Target, a STAS domain-containing protein from Planctomycetaceae: MARHLKIFQVEKEPPCIFVTPLGQGASFRYADLQMESNSVRTLVADQTVPLLIIDLKNMNYFGSEFIGALITLGREKKLRGGKVAICSANPNMYDVLKGMSLFKLWPYFESRDEAIAGLSGESA
Starting binder, a nanobody of 113 residues: QVQLQESGGGLVQAGGSLRLSCAASGNRRDLLIMGWYRQAPGKEREFVAAITRSSMTYYADSVKGRFTISRDNAKNTVYLQMNSLKPEDTAVYYCASGIGKYWGQGTQVTVSS

Folding the sequences together gives this model.
Amino acid sequence: MARHLKIFQVEKEPPCIFVTPLGQGASFRYADLQMESNSVRTLVADQTVPLLIIDLKNMNYFGSEFIGALITLGREKKLRGGKVAICSANPNMYDVLKGMSLFKLWPYFESRDEAIAGLSGESA
Amino acid sequence: QVQLQESGGGLVQAGGSLRLSCAASGNRRDLLIMGWYRQAPGKEREFVAAITRSSMTYYADSVKGRFTISRDNAKNTVYLQMNSLKPEDTAVYYCASGIGKYWGQGTQVTVSS
Repeated sequence: MARHLKIFQVEKEPPCIFVTPLGQGASFRYADLQMESNSVRTLVADQTVPLLIIDLKNMNYFGSEFIGALITLGREKKLRGGKVAICSANPNMYDVLKGMSLFKLWPYFESRDEAIAGLSGESA
Repeated sequence: QVQLQESGGGLVQAGGSLRLSCAASGNRRDLLIMGWYRQAPGKEREFVAAITRSSMTYYADSVKGRFTISRDNAKNTVYLQMNSLKPEDTAVYYCASGIGKYWGQGTQVTVSS
């Protein structure tokens, strides 16, 4: 059952699941982030969608709690034998995430299409 | 534009086997991941198996060990070998590509007990 989500957009298109943070500003409460992250984690655990793509095209802010939520989603997928990719970060967000070594955990791609190709094992 | 045509469905007794084929045409990007889904009457369409152009495979738990997906990239054709069929495998089977963007018309598989 899909819940109404305000912080994340989730699209299941087996074998892929796309998680797109919506980039809302300071209007998100920490409790709302925690609740939505738990709902998204349940959706990510679905074994019919082993390829998780975290699409950062709309992410315009960062905070340690939000980044931690993304890491938790990726770890959830990896524990179930799936694959994770991150894509489409704007330059400022890319620099922050690289500085936090996020891309040592999950491969980064410039676009959703490139992430799909990368997780499909297609060489450039 | 992608076109997908399934074949190989039919009626089979429980324990039997069928092999489905999906002939595809389209650009390489839209055929990177191809797969099979199924829909029984009154139920939502569910994932069965997927295969990438580099032949990495993914299966729903309900079919692991019984179904094998394969592809012939030269012919743009994807196959689903279905062994040890059960009545609960009865469904219309759909070929898909482009991460759910393109779908075939479906082929009926009926497994009698």

Structures and outcomes alike were computed here; nothing was measured in an assay. Residues were numbered sequentially along each chain, not by an antibody scheme.

In the starting model, the nanobody covered a mostly nonpolar surface of the target with charged residues around it. From CDR1, Arg28 formed a salt bridge with target Glu122, Leu32 lay against target Ala117 and Glu122, and Ile33 met target Pro15 and Ile116. From CDR2, the side chains of Thr52 and Ser54 hydrogen-bonded to the backbone of target Ser120, Arg53 rested on target Glu122, Met56 touched target Lys83 and Ser120, and Tyr58 covered target Pro50 and Leu51. From CDR3, Ile99 reached target Glu13, Cys16, Phe18 and Ile116. Framework residues Tyr37 and Phe47 sat on target Pro14, and Ala50 on target Pro15. Each step below was made on the best design so far.

The first step placed lysine in place of Leu32, in CDR1. The predicted effect on target engagement was a reduction relative to the best design so far, and Leu32 was kept. Leucine had been lying against target Ala117 and Glu122, whereas the lysine could not be placed reliably. The nearby glutamate might seem to invite a positive charge, but the loss of a nonpolar side chain beside Ala117 probably cost more.

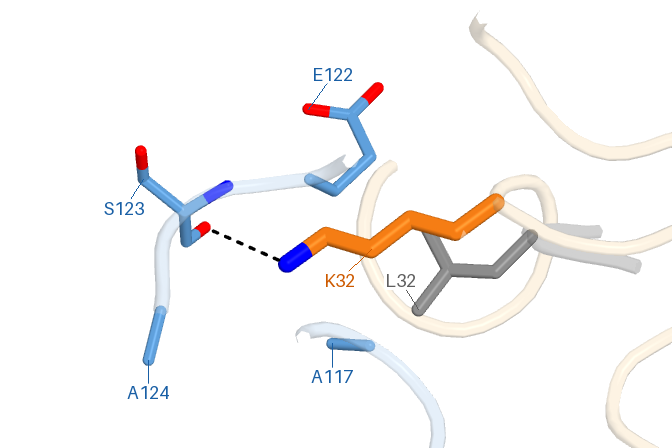
Close-up of lysine (orange) in place of Leu32 (gray), with target residues Ala117, Glu122, Ser123 and Ala124 in blue. Only one of the repeated predictions is pictured each time, with dashes for its possible hydrogen bonds; the text counts only contacts that most of the models share.

The next step combined lysine in place of Arg53, in CDR2, with proline in place of Gly100, in CDR3. Taken together, the two edits appeared to disfavor binding in the prediction, and neither was carried forward. Arg53 had rested on target Glu122, and Gly100 had made only marginal contact with target Glu13. Neither replacement had a dependable position in the model, so the contacts did not explain the result or divide the blame.

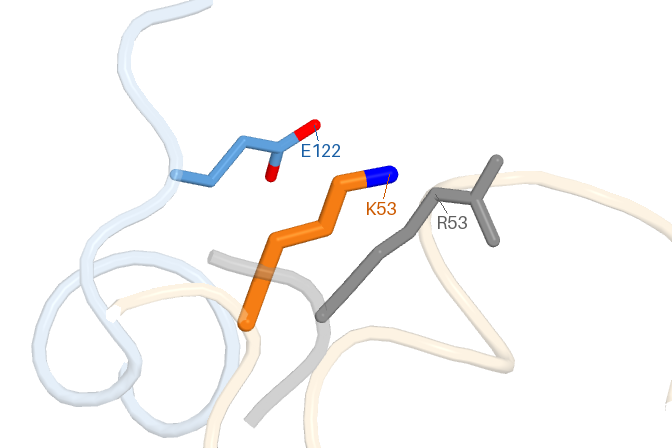
Close-up of lysine in place of Arg53, with target residue Glu122.

Arginine in place of Tyr58, in CDR2, was tried next. The call for this edit was that predicted binding was down, and Tyr58 stayed. The tyrosine had covered target Pro50 and Leu51; the model gave no trustworthy placement for the arginine. A charged side chain was probably a poorer partner for these two nonpolar residues than an aromatic ring.

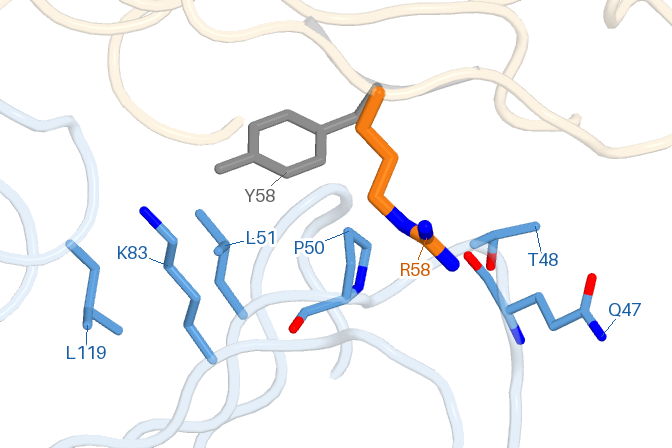
Close-up of arginine in place of Tyr58, laid onto the earlier design's pose, with target residues Gln47, Thr48, Pro50, Leu51, Lys83 and Leu119.

The following step put isoleucine in place of Thr52, in CDR2. Per the model, binding moved downward relative to the best design so far, and the threonine was retained. Its side chain had hydrogen-bonded to the backbone of target Ser120 while also touching that residue. Isoleucine, which was not confidently placed, has no side-chain group able to make such a bond, a likely reason for the loss.

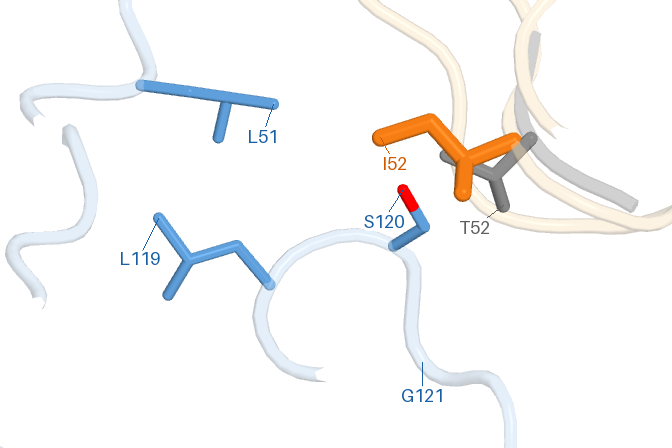
Close-up of isoleucine in place of Thr52, laid onto the earlier design's pose, with target residues Leu51, Leu119, Ser120 and Gly121.

Two edits came together in the next step: glutamate in place of Arg53 and lysine in place of Gly100. Per the run, the pair appeared to boost predicted binding by a large margin, and both were carried forward. Lys100 formed a salt bridge with target Glu13, which the glycine had scarcely touched. Glu53 had no lasting contact with the target. The binder also shifted: Leu32 gained target Asp113 and Glu114 but left Glu122, Tyr58 gained target Pro15, Ile33 left Pro15, and the salt bridge from Arg28 to target Glu122 was lost. The new charge pair at Glu13 was a plausible source of the gain, although the edits were not tested apart.

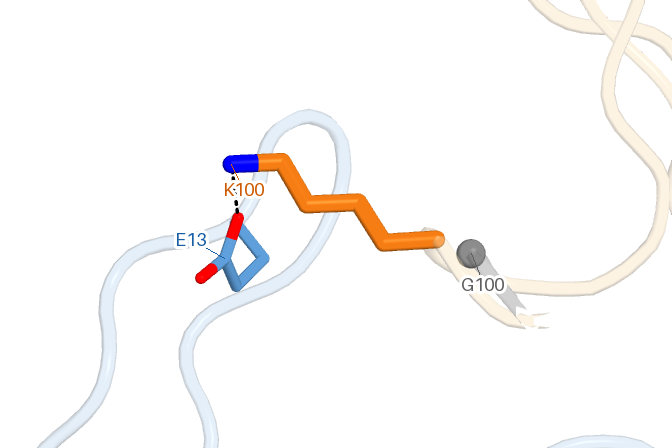
Close-up of lysine in place of Gly100, with the old binder laid onto the new pose and target residue Glu13 shown.

On that design, aspartate in place of Ser54 was combined with leucine in place of Ile99. With these edits made, binding to the target was predicted to be much poorer, and both were dropped. Ser54 had hydrogen-bonded through its side chain to the backbone of target Ser120, and Ile99 had sat against target Glu13, Phe18 and Ile116. Neither new residue was placed with confidence, so the cause stayed open.

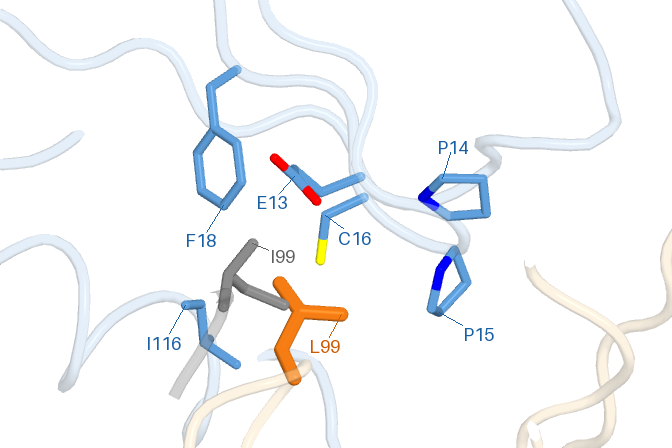
Close-up of leucine in place of Ile99, with target residues Glu13, Pro14, Pro15, Cys16, Phe18 and Ile116.

The same two edits, aspartate in place of Ser54 and leucine in place of Ile99, then returned with isoleucine in place of Met56 and proline in place of Tyr58. The predicted effect of the four on target engagement was an improvement over the best design so far, and all were carried forward. Asp54 formed a salt bridge with target Lys83 and touched Gly121. Ile56 met target Pro50 and Lys83, Pro58 touched target Pro15, Thr48 and Pro50, and Leu99 reached target Cys16, Phe18 and Ile116. As the pose shifted, Arg29 paired with target Glu122 and touched Ala117. Compared with the previous step, the added pair at 56 and 58 turned a large predicted loss into a gain, so the value of Asp54 and Leu99 seemed to depend on their neighbors.

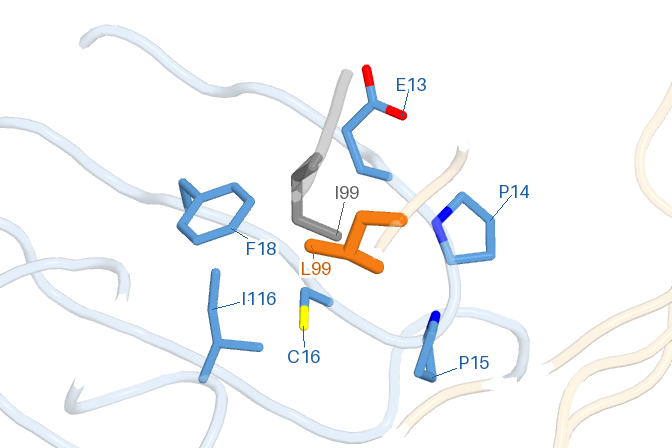
Close-up of leucine in place of Ile99, made alongside the edits at 54, 56 and 58, with target residues Glu13, Pro14, Pro15, Cys16, Phe18 and Ile116.

Next came tyrosine in place of Ile56 and phenylalanine in place of Leu99. Taken together, these edits appeared strongly to disfavor binding in the prediction, and the aliphatic residues stayed. The contact list had actually grown: Tyr56 added target Leu51 and a side-chain hydrogen bond to the backbone of Gly81, and Phe99 added target Glu13 and Pro15. The contacts therefore did not explain the loss; the larger rings may have fitted less comfortably.

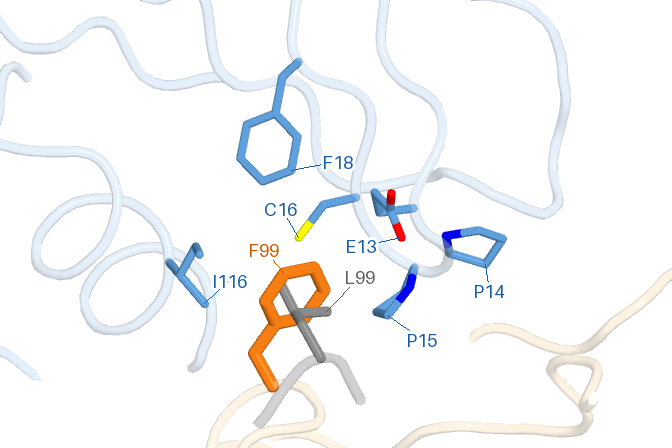
Close-up of phenylalanine in place of Leu99, with target residues Glu13, Pro14, Pro15, Cys16, Phe18 and Ile116.

A single edit followed, tyrosine in place of Pro58, restoring the starting residue at that position. The call was that predicted binding was far down, and Pro58 was kept. The proline had touched target Pro15, Thr48 and Pro50, while the tyrosine found no reliable placement. In this context the compact, rigid proline was probably the better match for the surface beside Pro50.

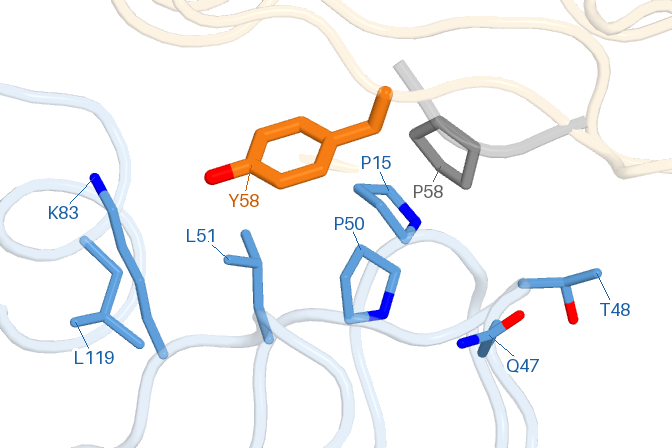
Close-up of tyrosine in place of Pro58, with target residues Pro15, Gln47, Thr48, Pro50, Leu51, Lys83 and Leu119.

Alanine in place of Leu32 was then paired with valine in place of Leu99. Per the model, binding moved sharply downward from the best design so far, and both leucines remained. Ala32 still touched target Ala117, as the leucine had. Val99 kept target Cys16 and Ile116 and gained Glu13, but lost Phe18. Several contacts appeared elsewhere, so the list alone did not account for so large a loss; two smaller nonpolar side chains probably buried less surface.

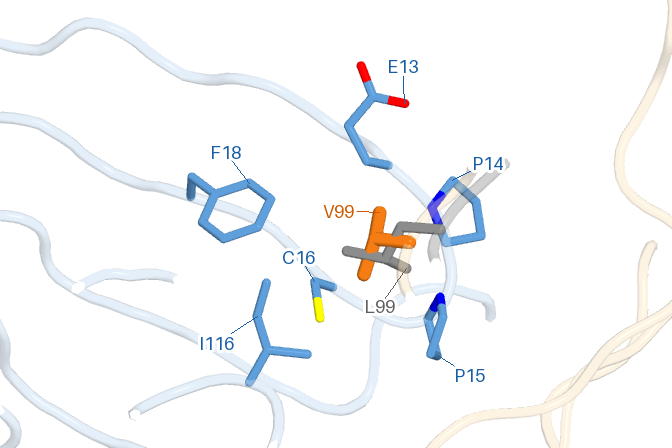
Close-up of valine in place of Leu99, with target residues Glu13, Pro14, Pro15, Cys16, Phe18 and Ile116.

The next pair was isoleucine in place of Thr52 and phenylalanine in place of Ile56. Per the run, it appeared to compromise predicted binding severely, and neither edit was kept. Thr52 had been touching target Ser120, and Ile56 target Pro50 and Lys83. Both replacements lacked a dependable position. The added bulk may have been hard to accommodate, but the two effects could not be separated.

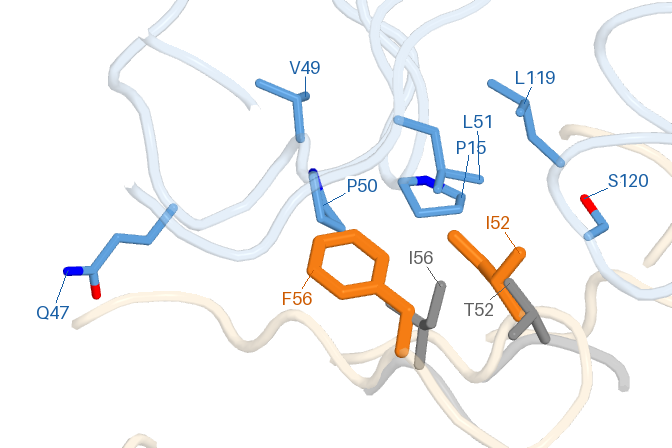
Close-up of phenylalanine in place of Ile56 and isoleucine in place of Thr52, laid onto the earlier design's pose, with target residues Pro15, Gln47, Val49, Pro50, Leu51, Leu119 and Ser120.

Leucine in place of Ile33, in CDR1, was next combined with valine in place of Thr52. With these edits made, binding was predicted to be poorer, and both were set aside. Leu33 kept target Pro15 but lost Ser120; Val52 kept Ser120 and added target Leu51. Elsewhere, Arg29 lost its salt bridge with target Glu122 and Leu32 left Ala117. Those losses may have outweighed the new contacts, though neither edit could be singled out.

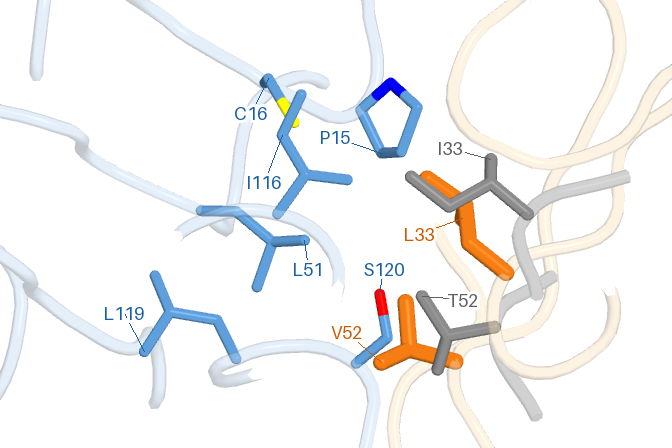
Close-up of leucine in place of Ile33 and valine in place of Thr52, with target residues Pro15, Cys16, Leu51, Ile116, Leu119 and Ser120.

Four edits were then made at once: threonine in place of Arg28, serine in place of Leu32, leucine in place of Ile33 and threonine in place of Asp54. Their predicted joint effect on target engagement was a reduction relative to the best design so far, and none was retained. Arg28 had been only marginally in contact. Ser32 exchanged target Ala117 for Ser120, Leu33 lost Ser120, and Thr54 touched target Glu122 instead of pairing with Lys83. The salt bridge from Arg29 to Glu122 also disappeared. Uncharged threonine cannot replace aspartate's charge pairing, which probably contributed.

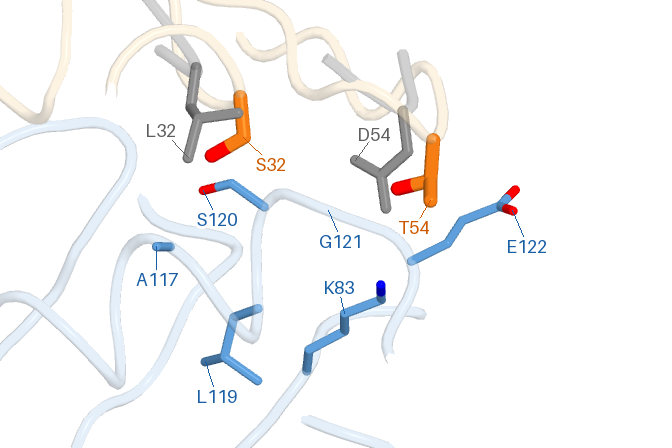
Close-up of threonine in place of Asp54 and serine in place of Leu32, with target residues Lys83, Ala117, Leu119, Ser120, Gly121 and Glu122.

Valine in place of Ile33 was tried with glycine in place of Pro58. Taken together, they appeared to disfavor binding in the prediction, and the best design so far was unchanged. Val33 kept target Pro15 but lost Ser120, while Gly58 only grazed target Gln47, Thr48 and Pro50. Both edits removed nonpolar bulk, a likely reason for the weaker prediction.

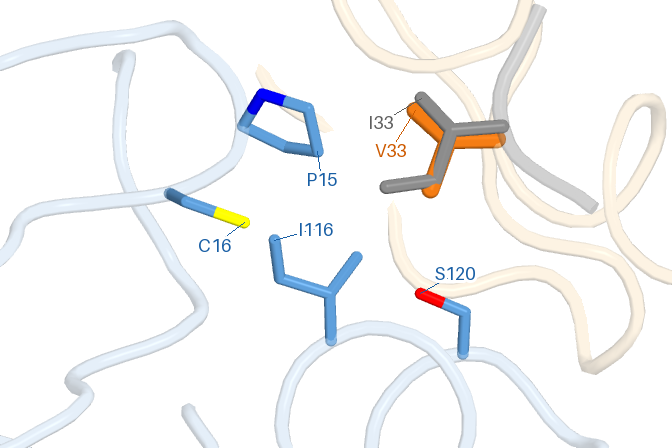
Close-up of valine in place of Ile33, with target residues Pro15, Cys16, Ile116 and Ser120.

The next step joined serine in place of Tyr59, at the edge of CDR2, with glutamate in place of Leu99. The call was that predicted binding was far down, and both edits were discarded. Position 59 made only slight contact with target Thr48 before and after. Glu99 kept target Ile116 but lost Cys16 and Phe18. A negative charge was probably unsuited to this nonpolar patch, with target Glu13 close by.

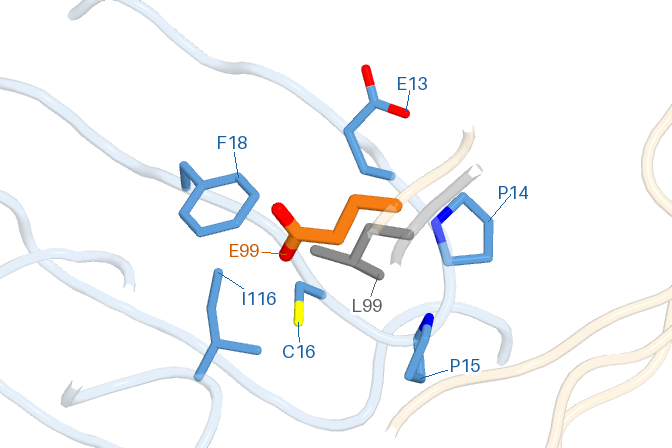
Close-up of glutamate in place of Leu99, with target residues Glu13, Pro14, Pro15, Cys16, Phe18 and Ile116.

Arginine in place of Thr52 and asparagine in place of Leu99 were then made together. Per the model, binding moved far downward, and the earlier residues were kept. Thr52 had touched target Ser120, and Leu99 target Cys16, Phe18 and Ile116; neither new side chain was confidently placed. Polar asparagine was probably a poor substitute for leucine on that patch, though the arginine may also have contributed.

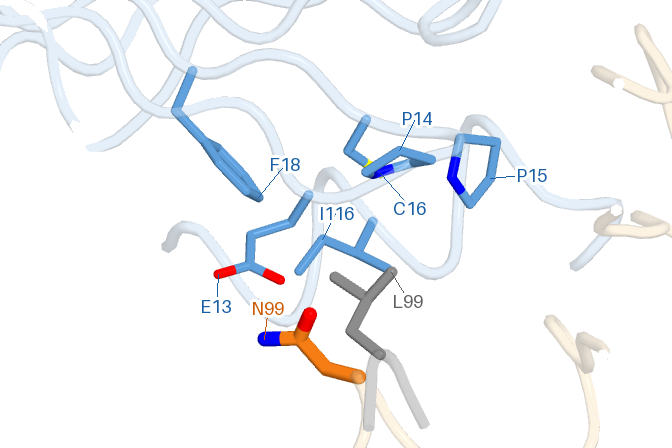
Close-up of asparagine in place of Leu99, laid onto the earlier design's pose, with target residues Glu13, Pro14, Pro15, Cys16, Phe18 and Ile116.

Threonine in place of Ile33 was next paired with leucine in place of Pro58. Per the run, the pair appeared to compromise predicted binding by a large margin, and it was not carried forward. Ile33 had met target Pro15 and Ser120, and Pro58 target Pro15, Thr48 and Pro50. With both replacements unresolved, the contacts offered no firm explanation.

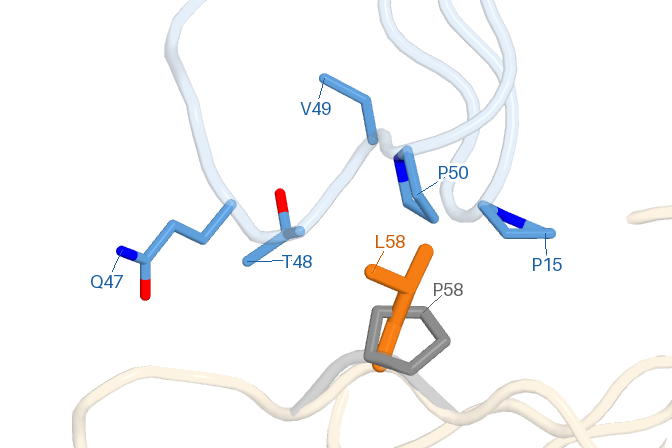
Close-up of leucine in place of Pro58, laid onto the earlier design's pose, with target residues Pro15, Gln47, Thr48, Val49 and Pro50.

Arginine in place of Glu53 was made alone, restoring the starting residue at that position. With this edit, binding to the target was predicted to be better, and Arg53 was carried forward. The backbone hydrogen bond between position 53 and target Ser120 was present before and after, so it did not distinguish the two. Arg53 additionally touched target Gly121. Replacing a negative charge with a positive one near target Glu122 may also have helped.

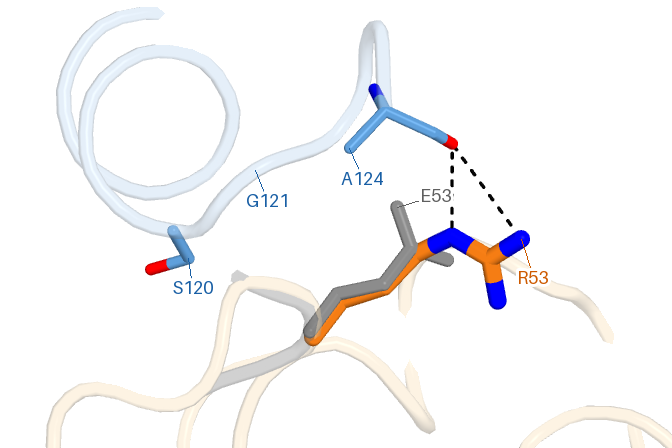
Close-up of arginine in place of Glu53, with target residues Ser120, Gly121 and Ala124.

The best design overall was the one reached with Arg53: QVQLQESGGGLVQAGGSLRLSCAASGNRRDLLIMGWYRQAPGKEREFVAAITRDSITPYADSVKGRFTISRDNAKNTVYLQMNSLKPEDTAVYYCASGLKKYWGQGTQVTVSS

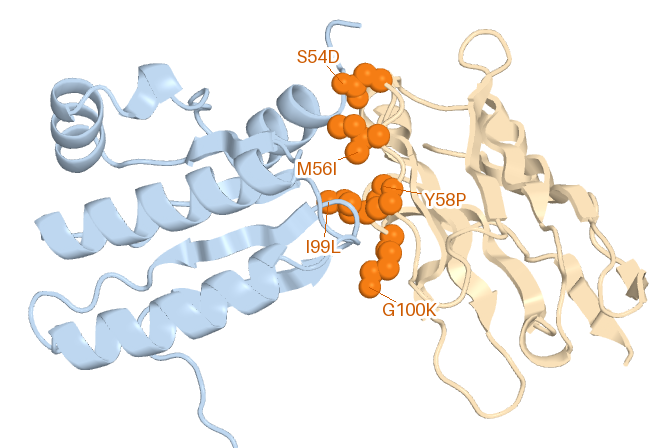
The whole final complex, with the target in pale blue, the binder in pale orange, and side chains that differ from the start as orange spheres.

This design was predicted to bind far better than the start, from which it differed at five positions: Asp54, Ile56, Pro58, Leu99 and Lys100. Its modelled interface was confident.

The predictions favored a nonpolar center with charges matched around it. Position 99 faced target Cys16, Phe18 and Ile116, and leucine was the preferred residue in the later design; phenylalanine, valine, glutamate and asparagine all accompanied large predicted losses, though always with a second edit. Leucine at 32 and isoleucine at 33 were also worth keeping, the former with direct support from the lysine edit. Position 58 favored proline once its neighbors had changed, and the return to tyrosine tested this alone. Isoleucine at 56 was preferred to the aromatic residues tried there, again only in combinations. Threonine at 52, beside target Ser120, was never improved upon.

Around that center, the predictions favored Lys100 opposite target Glu13, Asp54 opposite Lys83, and Arg29 near Glu114 and Glu122. Arginine at 53 was favored over glutamate in a direct comparison. What to avoid was charge or polarity at 99, loss of nonpolar bulk at 32, and judging position 54 or 99 without regard to 56 and 58. Longer contact lists were not a reliable guide, since some accompanied large predicted losses.